An isoleucine on a target helix lies at the heart of this site, with hydrophobic and acidic neighbours and a loop alongside. The target is an HD-GYP domain-containing protein from Gammaproteobacteria, possibly just one domain of it, and the binder is a 65-residue helical minibinder. All structures and binding effects here are computed, not measured.

Target sequence: MAEATGRKPPEEVKKPEYSYTANALIEAYDVISRSRRYEQGAPLALGIADLNAYCEQYELPVERYIFNAVIFDLDNQFIDEAYKKMKKKSA

Starting binder: MSPLKRQLMLLQRVVRMFGKQLRGGSPGGRSARALRRERRILKREVAYLAPLVAEEEAEAAAAQD

Folding the sequences together gives this model.
């Protein structure tokens, strides 16, 4: 039954409470990103007009100013990473 | 990048951004309480995902040997 270690086999991985708010924000970012413009193959950052269009069609999981801050931060990271990849490829 | 690792990284950014909003003093009392609760839940979700991503990466590395 029990091994020499006294360890029970893992019967389940207990998943913690799910943050619907955070995951809704990531989903919103993915949806908004579908409207991203590109210039000469380089991605352009999302603008407030892109966020406005989303907010007219969907309920927000947080107040608008928090929504804006989160989406723009996620996009800033994406843009920074994209440009880093372009510089490495060009070098 | 695997979808699971991408999800982990994005959630970690959200944790940081919720922290910034709380420190900035923008949320009112009830809004701040709700945001703190969500951040706490999110940190647990991140802690849950981190070892899963690590295990996924270790398995991928072993498979390439």
């Amino acid at each position: 039954m029990a091994e020499a270690t006294g360890r029970k086999p893992p019967e389940e991985v207990k998943k913690p409470e799910y943050s619907y708010t955070a995951n809704a924000l990531i989903e919103a970012y993915d949806v908004i990103s579908r409207s991203r413009r590109y210039e000469q193959g380089a991605p352009l950052a999302l603008g407030i007009a892109d966020l406005n269009a989303y907010c007219e069609q969907y309920e927000l999981p947080v107040e608008r100013y928090i929504f804006n801050a989160v989406i723009f931060d996620l996009d800033n990271q994406f843009i920074d990473e994209a440009y880093k990849k372009m510089k490495k490829k060009s070098a | 990048m695997s979808p699971l690792k991408r999800q982990l990284m994005l959630l970690q950014r959200v944790v940081r951004m919720f922290g910034k909003q709380l420190r900035g003093g923008s949320p009112g009392g009830r809004s701040a309480r709700a945001l703190r609760r969500e951040r706490r839940i999110l940190k647990r979700e991140v802690a849950y995902l981190a070892p899963l991503v690590a295990e996924e990466e270790a398995e991928a590395a072993a498979a390439q040997d």

Each mutant is built on the best design so far and compared with it. Residues belong to the binder unless marked as the target's.

## Mutant 1

Problem: What does p.Ser31Met/p.Glu45Asn, in helix 2, do to the starting design?

Solution: Predicted affinity is far higher, and both swaps are kept. Ser31 only grazes target Glu63, whereas the longer Met31 rests against target Glu63 and Ile66. Glu45 contacts target Tyr18 and hydrogen-bonds to target Asn23 and the Ser19 backbone; Asn45 instead meets target Pro16 and bonds to the target's Glu17 backbone. Either added hydrophobic burial or a better fit to the loop could be responsible.

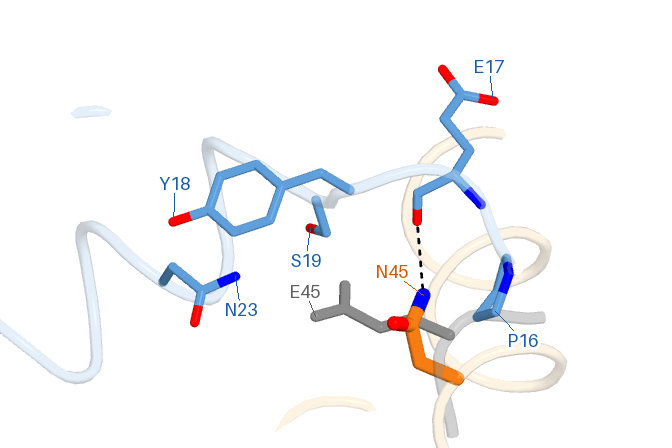
The p.Glu45Asn swap near target Pro16, Glu17, Tyr18, Ser19 and Asn23, with the old side chain gray, the new orange and target residues blue. Dashes in these pictures mark polar contacts in a single prediction; some don't hold up in repeat predictions, and the text doesn't count them.

## Mutant 2

Problem: How does p.Met17Phe/p.Tyr48Glu, one swap in each helix, fare?

Solution: It scores far below the best design so far and is dropped. Met17 lies against target Ala69, Val70 and Asp73, and Tyr48 against target Lys14 and Pro16. The mutant cannot be placed reliably on the target, so poor accommodation of a rigid ring at 17 is only a guess.

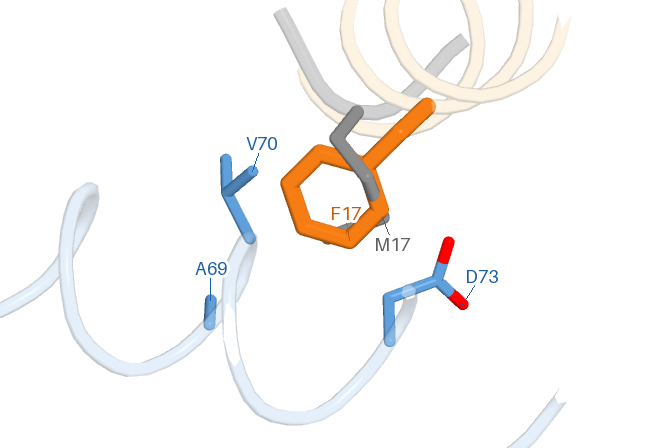
The p.Met17Phe swap with target Ala69, Val70 and Asp73.

## Mutant 3

Problem: What follows when p.Ile41Met/p.Leu42Met replaces two branched side chains in helix 2?

Solution: Predicted affinity is much lower, so neither swap stays. Position 41 still contacts target Glu17 and Ser19, while position 42 keeps target Ala22 but loses target Ser19. So small a change in contacts hardly explains the drop.

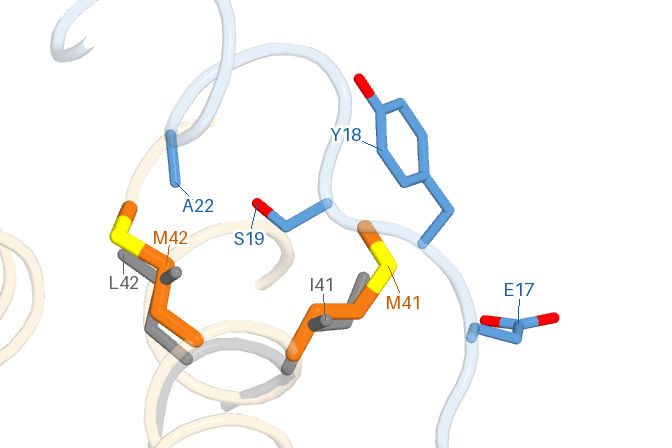
Both swaps of p.Ile41Met/p.Leu42Met beside target Glu17, Tyr18, Ser19 and Ala22.

## Mutant 4

Problem: Does shortening a polar side chain in helix 1 with p.Gln7Ser matter?

Solution: Yes, the mutant scores below the best design so far, and Gln7 stays. Glutamine hydrogen-bonds to target Asn23, whereas serine makes no lasting contact, probably because it cannot reach.

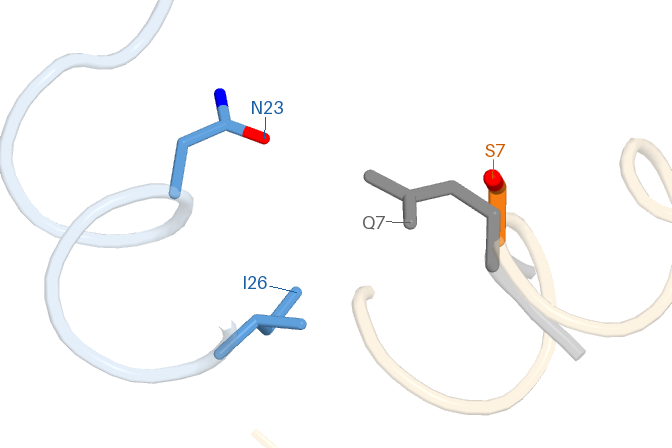
The p.Gln7Ser swap near target Asn23 and Ile26.

## Mutant 5

Problem: What is the effect of p.Pro27Trp, in the loop between the binder's helices?

Solution: Predicted affinity is far lower, and proline is retained. Tryptophan leans on target Tyr65, which proline merely brushes. However, Ser26 loses its packing and backbone hydrogen bond to that tyrosine, and Met31 leaves target Ile66. Proline may hold the loop in a shape that positions its neighbours.

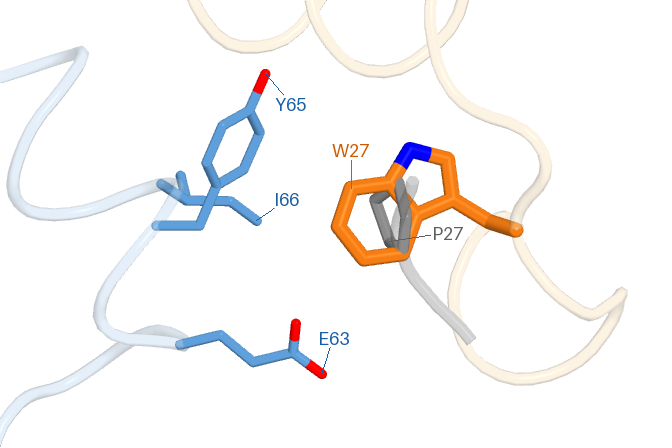
The p.Pro27Trp swap beside target Glu63, Tyr65 and Ile66.

## Mutant 6

Problem: How does p.Ser26Arg, in the same loop, compare?

Solution: It scores above the best design so far and takes its place. Both residues lie against target Tyr65, although the backbone hydrogen bond disappears with the swap. Arginine's long chain and flat, charged tip may suit an aromatic ring better, but the contacts alone do not establish this.

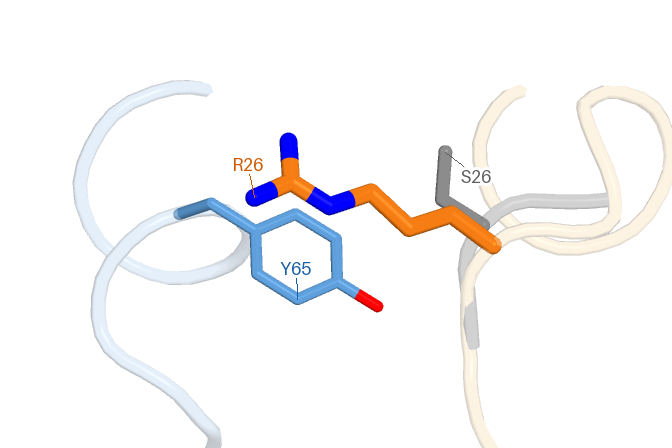
The p.Ser26Arg swap next to target Tyr65.

## Mutant 7

Problem: In helix 2, p.Ala34Leu/p.Leu42Ala adds bulk at one position and removes it at another. What results?

Solution: Predicted affinity is higher, and both swaps carry forward. Leu34 skims target Thr21 and Pro61, where alanine has no steady contact. Ala42 only grazes target Ser19 and Ala22, which leucine presses against. Meanwhile, Val14 gains contact with target Ala22 and Ile26, and Arg13 hydrogen-bonds to target Gln77, though Phe18 loses target Val70 and Asn45 loses target Pro16. Together the swaps may let helix 1 settle better.

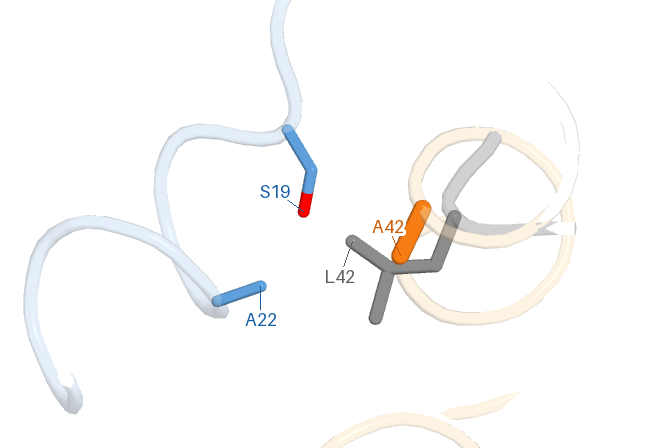
The p.Leu42Ala swap with target Ser19 and Ala22.

## Mutant 8

Problem: What does a larger ring late in helix 2, p.Tyr48Trp, do?

Solution: Predicted affinity is about the same, so Tyr48 remains. Both rings rest on target Lys15 and Pro16, and only tyrosine also reaches target Val13. That extra contact appears to count for little.

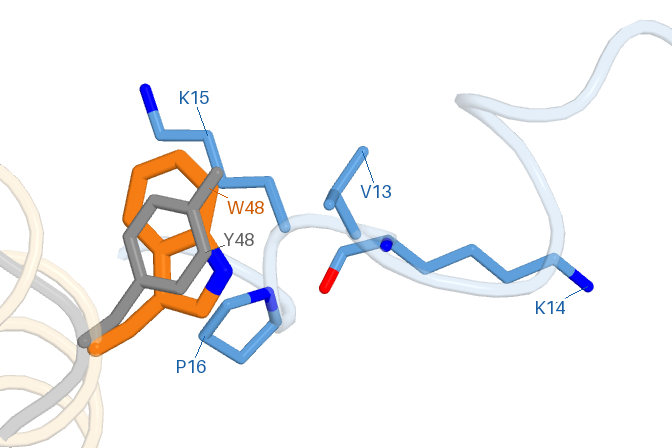
The p.Tyr48Trp swap along target Val13, Lys14, Lys15 and Pro16.

## Mutant 9

Problem: With p.Val14Thr, a hydroxyl replaces a methyl group in helix 1. How does the design respond?

Solution: It scores roughly level with the best design so far, which keeps Val14. Valine contacts target Ala22, Ile26 and Leu74, and threonine retains only the alanine. Their similar size and branched shape may explain the tolerance.

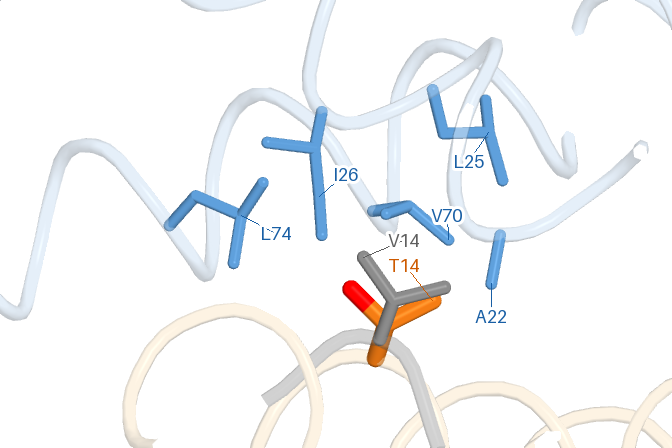
The p.Val14Thr swap among target Ala22, Leu25, Ile26, Val70 and Leu74.

## Mutant 10

Problem: What happens when p.Arg13Glu/p.Leu35Arg alters the charge on both helices?

Solution: Predicted affinity is far lower, and the pair is discarded. Arg13 forms a salt bridge with target Asp73, contacts target Leu74 and hydrogen-bonds to target Gln77. Glu13 lies against target Val70 and Asp73, bringing two negative charges together. Leu35 brushes target Val62 and Ile66, whereas Arg35 gains a salt bridge to target Glu63. The binder also shifts, with Leu11 and Val14 losing target Ile26. Repulsion is a plausible cause, though neither swap is tested alone.

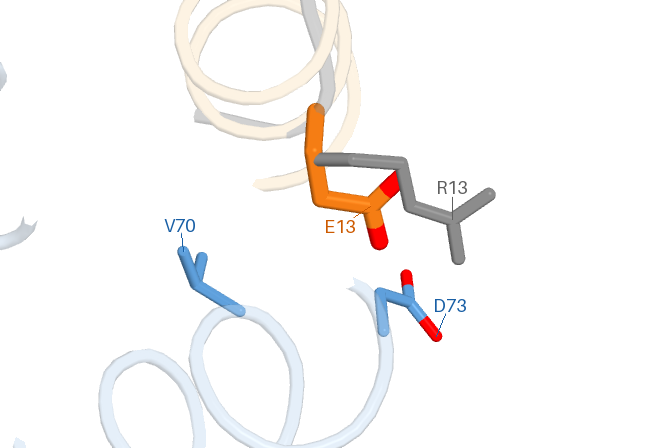
The p.Arg13Glu swap near target Val70 and Asp73, with the old binder laid onto the new pose.

## Mutant 11

Problem: Where does p.Gly29Ala/p.Tyr48Val, in helix 2, rank?

Solution: Predicted affinity is essentially unchanged, and neither swap is adopted. Position 29 makes no steady contact either way. Val48 gives up tyrosine's contacts with target Val13, Lys15 and Pro16, and Arg26 leaves target Tyr65. A ring at 48 therefore seems dispensable.

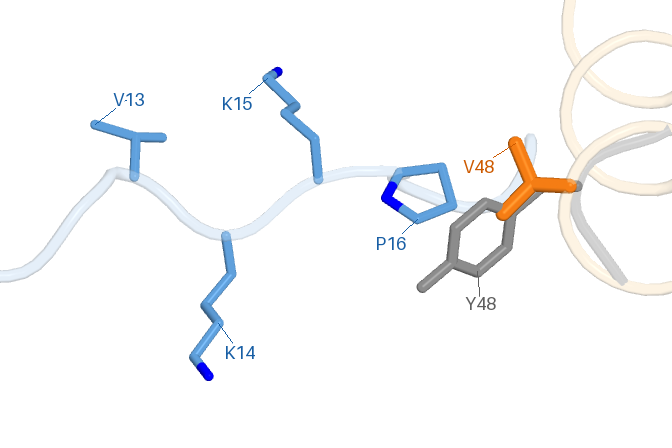
The p.Tyr48Val swap beside target Val13, Lys14, Lys15 and Pro16.

## Mutant 12

Problem: How does p.Val14Phe, a larger hydrophobic side chain in helix 1, perform?

Solution: This mutant scores far below the best design so far and is set aside. Phenylalanine keeps target Ala22 and Ile26 and trades target Leu74 for Leu25 and Val70. Around it, Leu10 loses target Leu74, Leu11 loses target Ile26, and Phe18 loses target Thr21. The ring probably crowds a space sized for valine or threonine.

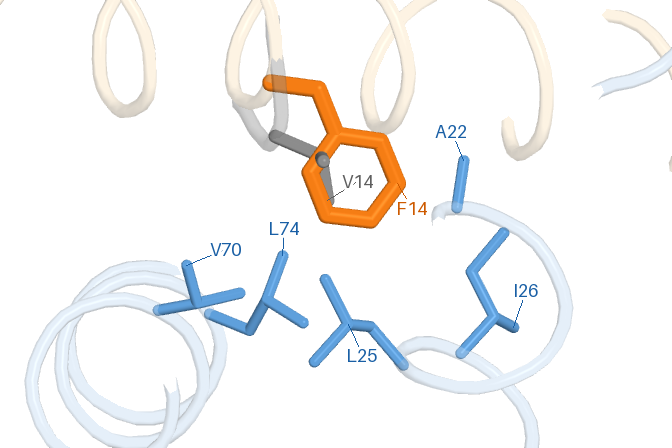
The p.Val14Phe swap amid target Ala22, Leu25, Ile26, Val70 and Leu74.

## Mutant 13

Problem: What comes of p.Leu11Val/p.Val14Glu, both in helix 1?

Solution: Predicted affinity is much lower, and both swaps are rejected. Leu11 and Val14 share target Ile26, with Val14 also touching target Ala22 and Leu74. No dependable arrangement emerges for the mutant. Burying a charge in this hydrophobic patch is likely costly, and the shorter Val11 may contribute.

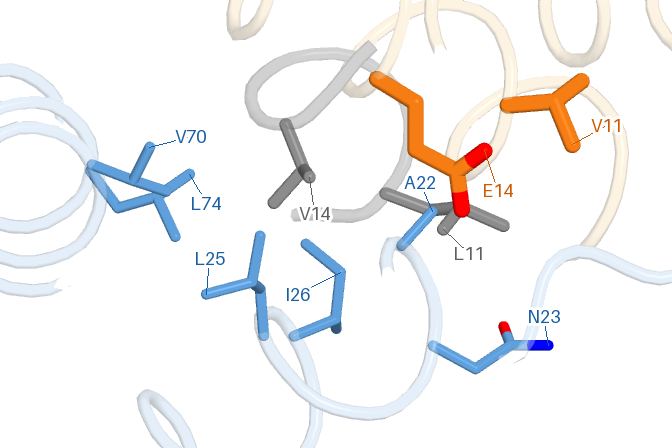
Both swaps of p.Leu11Val/p.Val14Glu near target Ala22, Ile26 and Leu74.

## Mutant 14

Problem: Does exchanging arginines for lysines in the loop and helix 2, p.Arg26Lys/p.Arg44Lys, make a difference?

Solution: The mutant scores on a par with the best design so far, and the arginines stay. Lys26 rests on target Tyr65 as arginine does, suggesting that either long, positive side chain serves. Position 44 loses only a glancing contact with target Pro16.

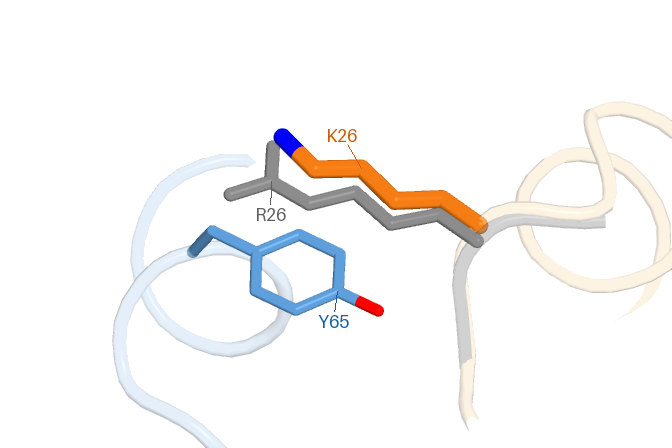
The p.Arg26Lys swap next to target Tyr65.

## Mutant 15

Problem: How does p.Pro27Ile/p.Leu35Tyr, in the loop and helix 2, turn out?

Solution: Its predicted affinity is far lower, so it is not kept. Light contacts become firmer: Ile27 sits against target Ile66, while Tyr35 covers target Val62 and Ile66 and hydrogen-bonds to the target's Glu63 backbone. Yet Val14 loses target Ile26 and Leu74, and Phe18 loses target Ala22. Gains at the edge may come at the centre's expense, and losing proline could also reshape the loop.

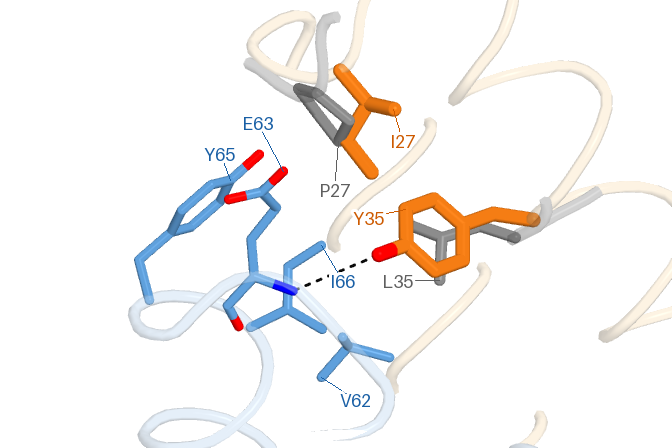
Both swaps of p.Pro27Ile/p.Leu35Tyr with target Val62, Glu63, Tyr65 and Ile66.

## Mutant 16

Problem: What does a negative charge in helix 2, p.Ile41Glu, bring?

Solution: Predicted affinity hardly moves, and Ile41 is retained. Glutamate keeps isoleucine's contact with target Ser19 but loses target Tyr18, while the Glu38 backbone gains a hydrogen bond to that serine. Position 41 apparently need not be hydrophobic.

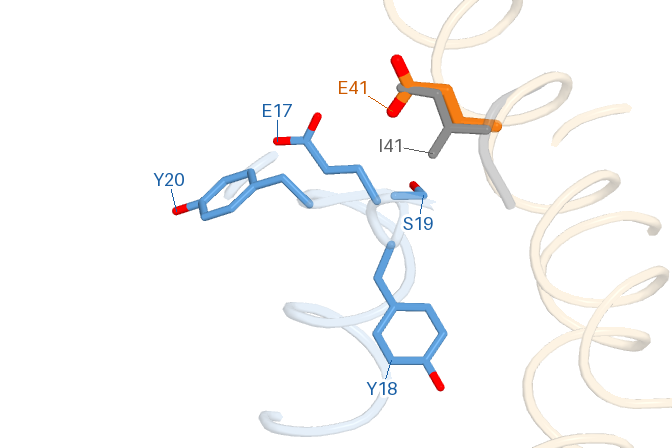
The p.Ile41Glu swap along target Glu17, Tyr18, Ser19 and Tyr20.

## Mutant 17

Problem: How do two tyrosines in helix 1, p.Arg6Tyr/p.Leu10Tyr, compare?

Solution: The pair scores below the best design so far and is dropped. Tyr6 offers no steady contact in place of arginine's salt bridge to target Asp30. Tyr10 keeps leucine's contacts with target Ile26 and Leu74 and adds target Tyr29, but Val14 loses those first two residues and Phe18 loses target Ala22. The missing charge pair, central crowding or both could be responsible.

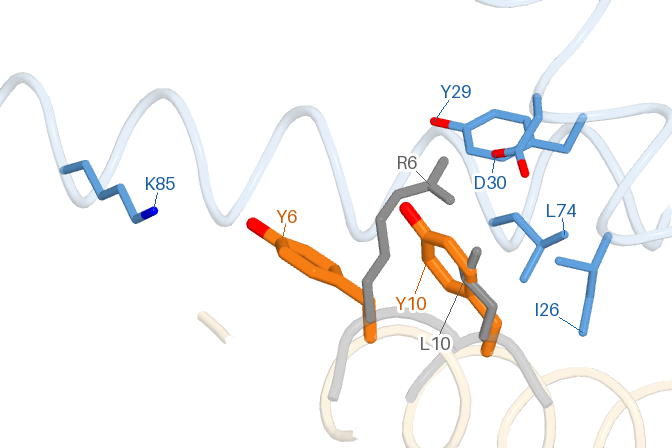
Both swaps of p.Arg6Tyr/p.Leu10Tyr near target Ile26, Tyr29, Asp30 and Leu74.

## What this target wants

The best design overall is mutant 7, which carries p.Ser26Arg/p.Ser31Met/p.Ala34Leu/p.Leu42Ala/p.Glu45Asn. Its predicted affinity is far higher than the starting design's, and its interface is modelled with confidence.

Final binder: MSPLKRQLMLLQRVVRMFGKQLRGGRPGGRMARLLRRERRIAKRNVAYLAPLVAEEEAEAAAAQD

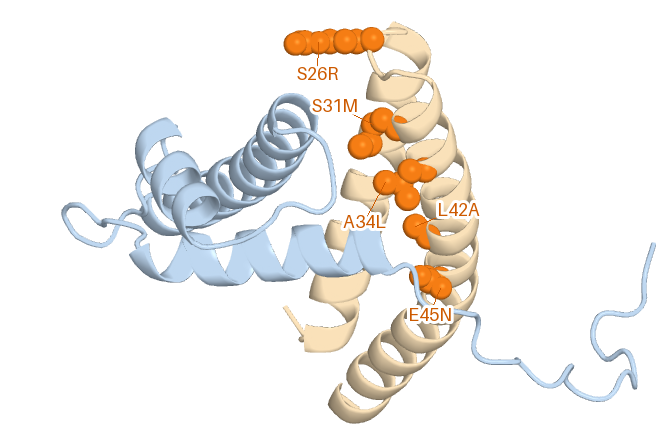
The whole final complex, with the target pale blue, the binder pale orange and side chains that differ from the start as orange spheres.

The predictions favor a hydrophobic face on helix 1, made of Leu10, Leu11, Val14, Met17 and Phe18, over target Ala22, Leu25, Ile26, Val70 and Leu74. Position 14 suits a small, branched side chain. Long polar residues flank this face: Arg6 and Arg13 pair with target Asp30 and Asp73, and glutamine is preferred to serine at 7.

In the loop, they favor arginine or lysine at 26, against target Tyr65, and proline at 27. On helix 2, Met31 covers target Val62, Glu63 and Ile66, while Glu38 and Asn45 hydrogen-bond along the target stretch from Glu17 to Thr21. Leu34 and Ala42 are favored as a pair, and positions 41, 44 and 48 tolerate some variation.

The predictions argue against a large ring at 14 or 27 and, less certainly because the swaps come in pairs, against acids at 13 or 14 and phenylalanine at 17. Added contacts repeatedly accompany lower predicted affinity when a bulkier side chain costs its neighbours their own packing.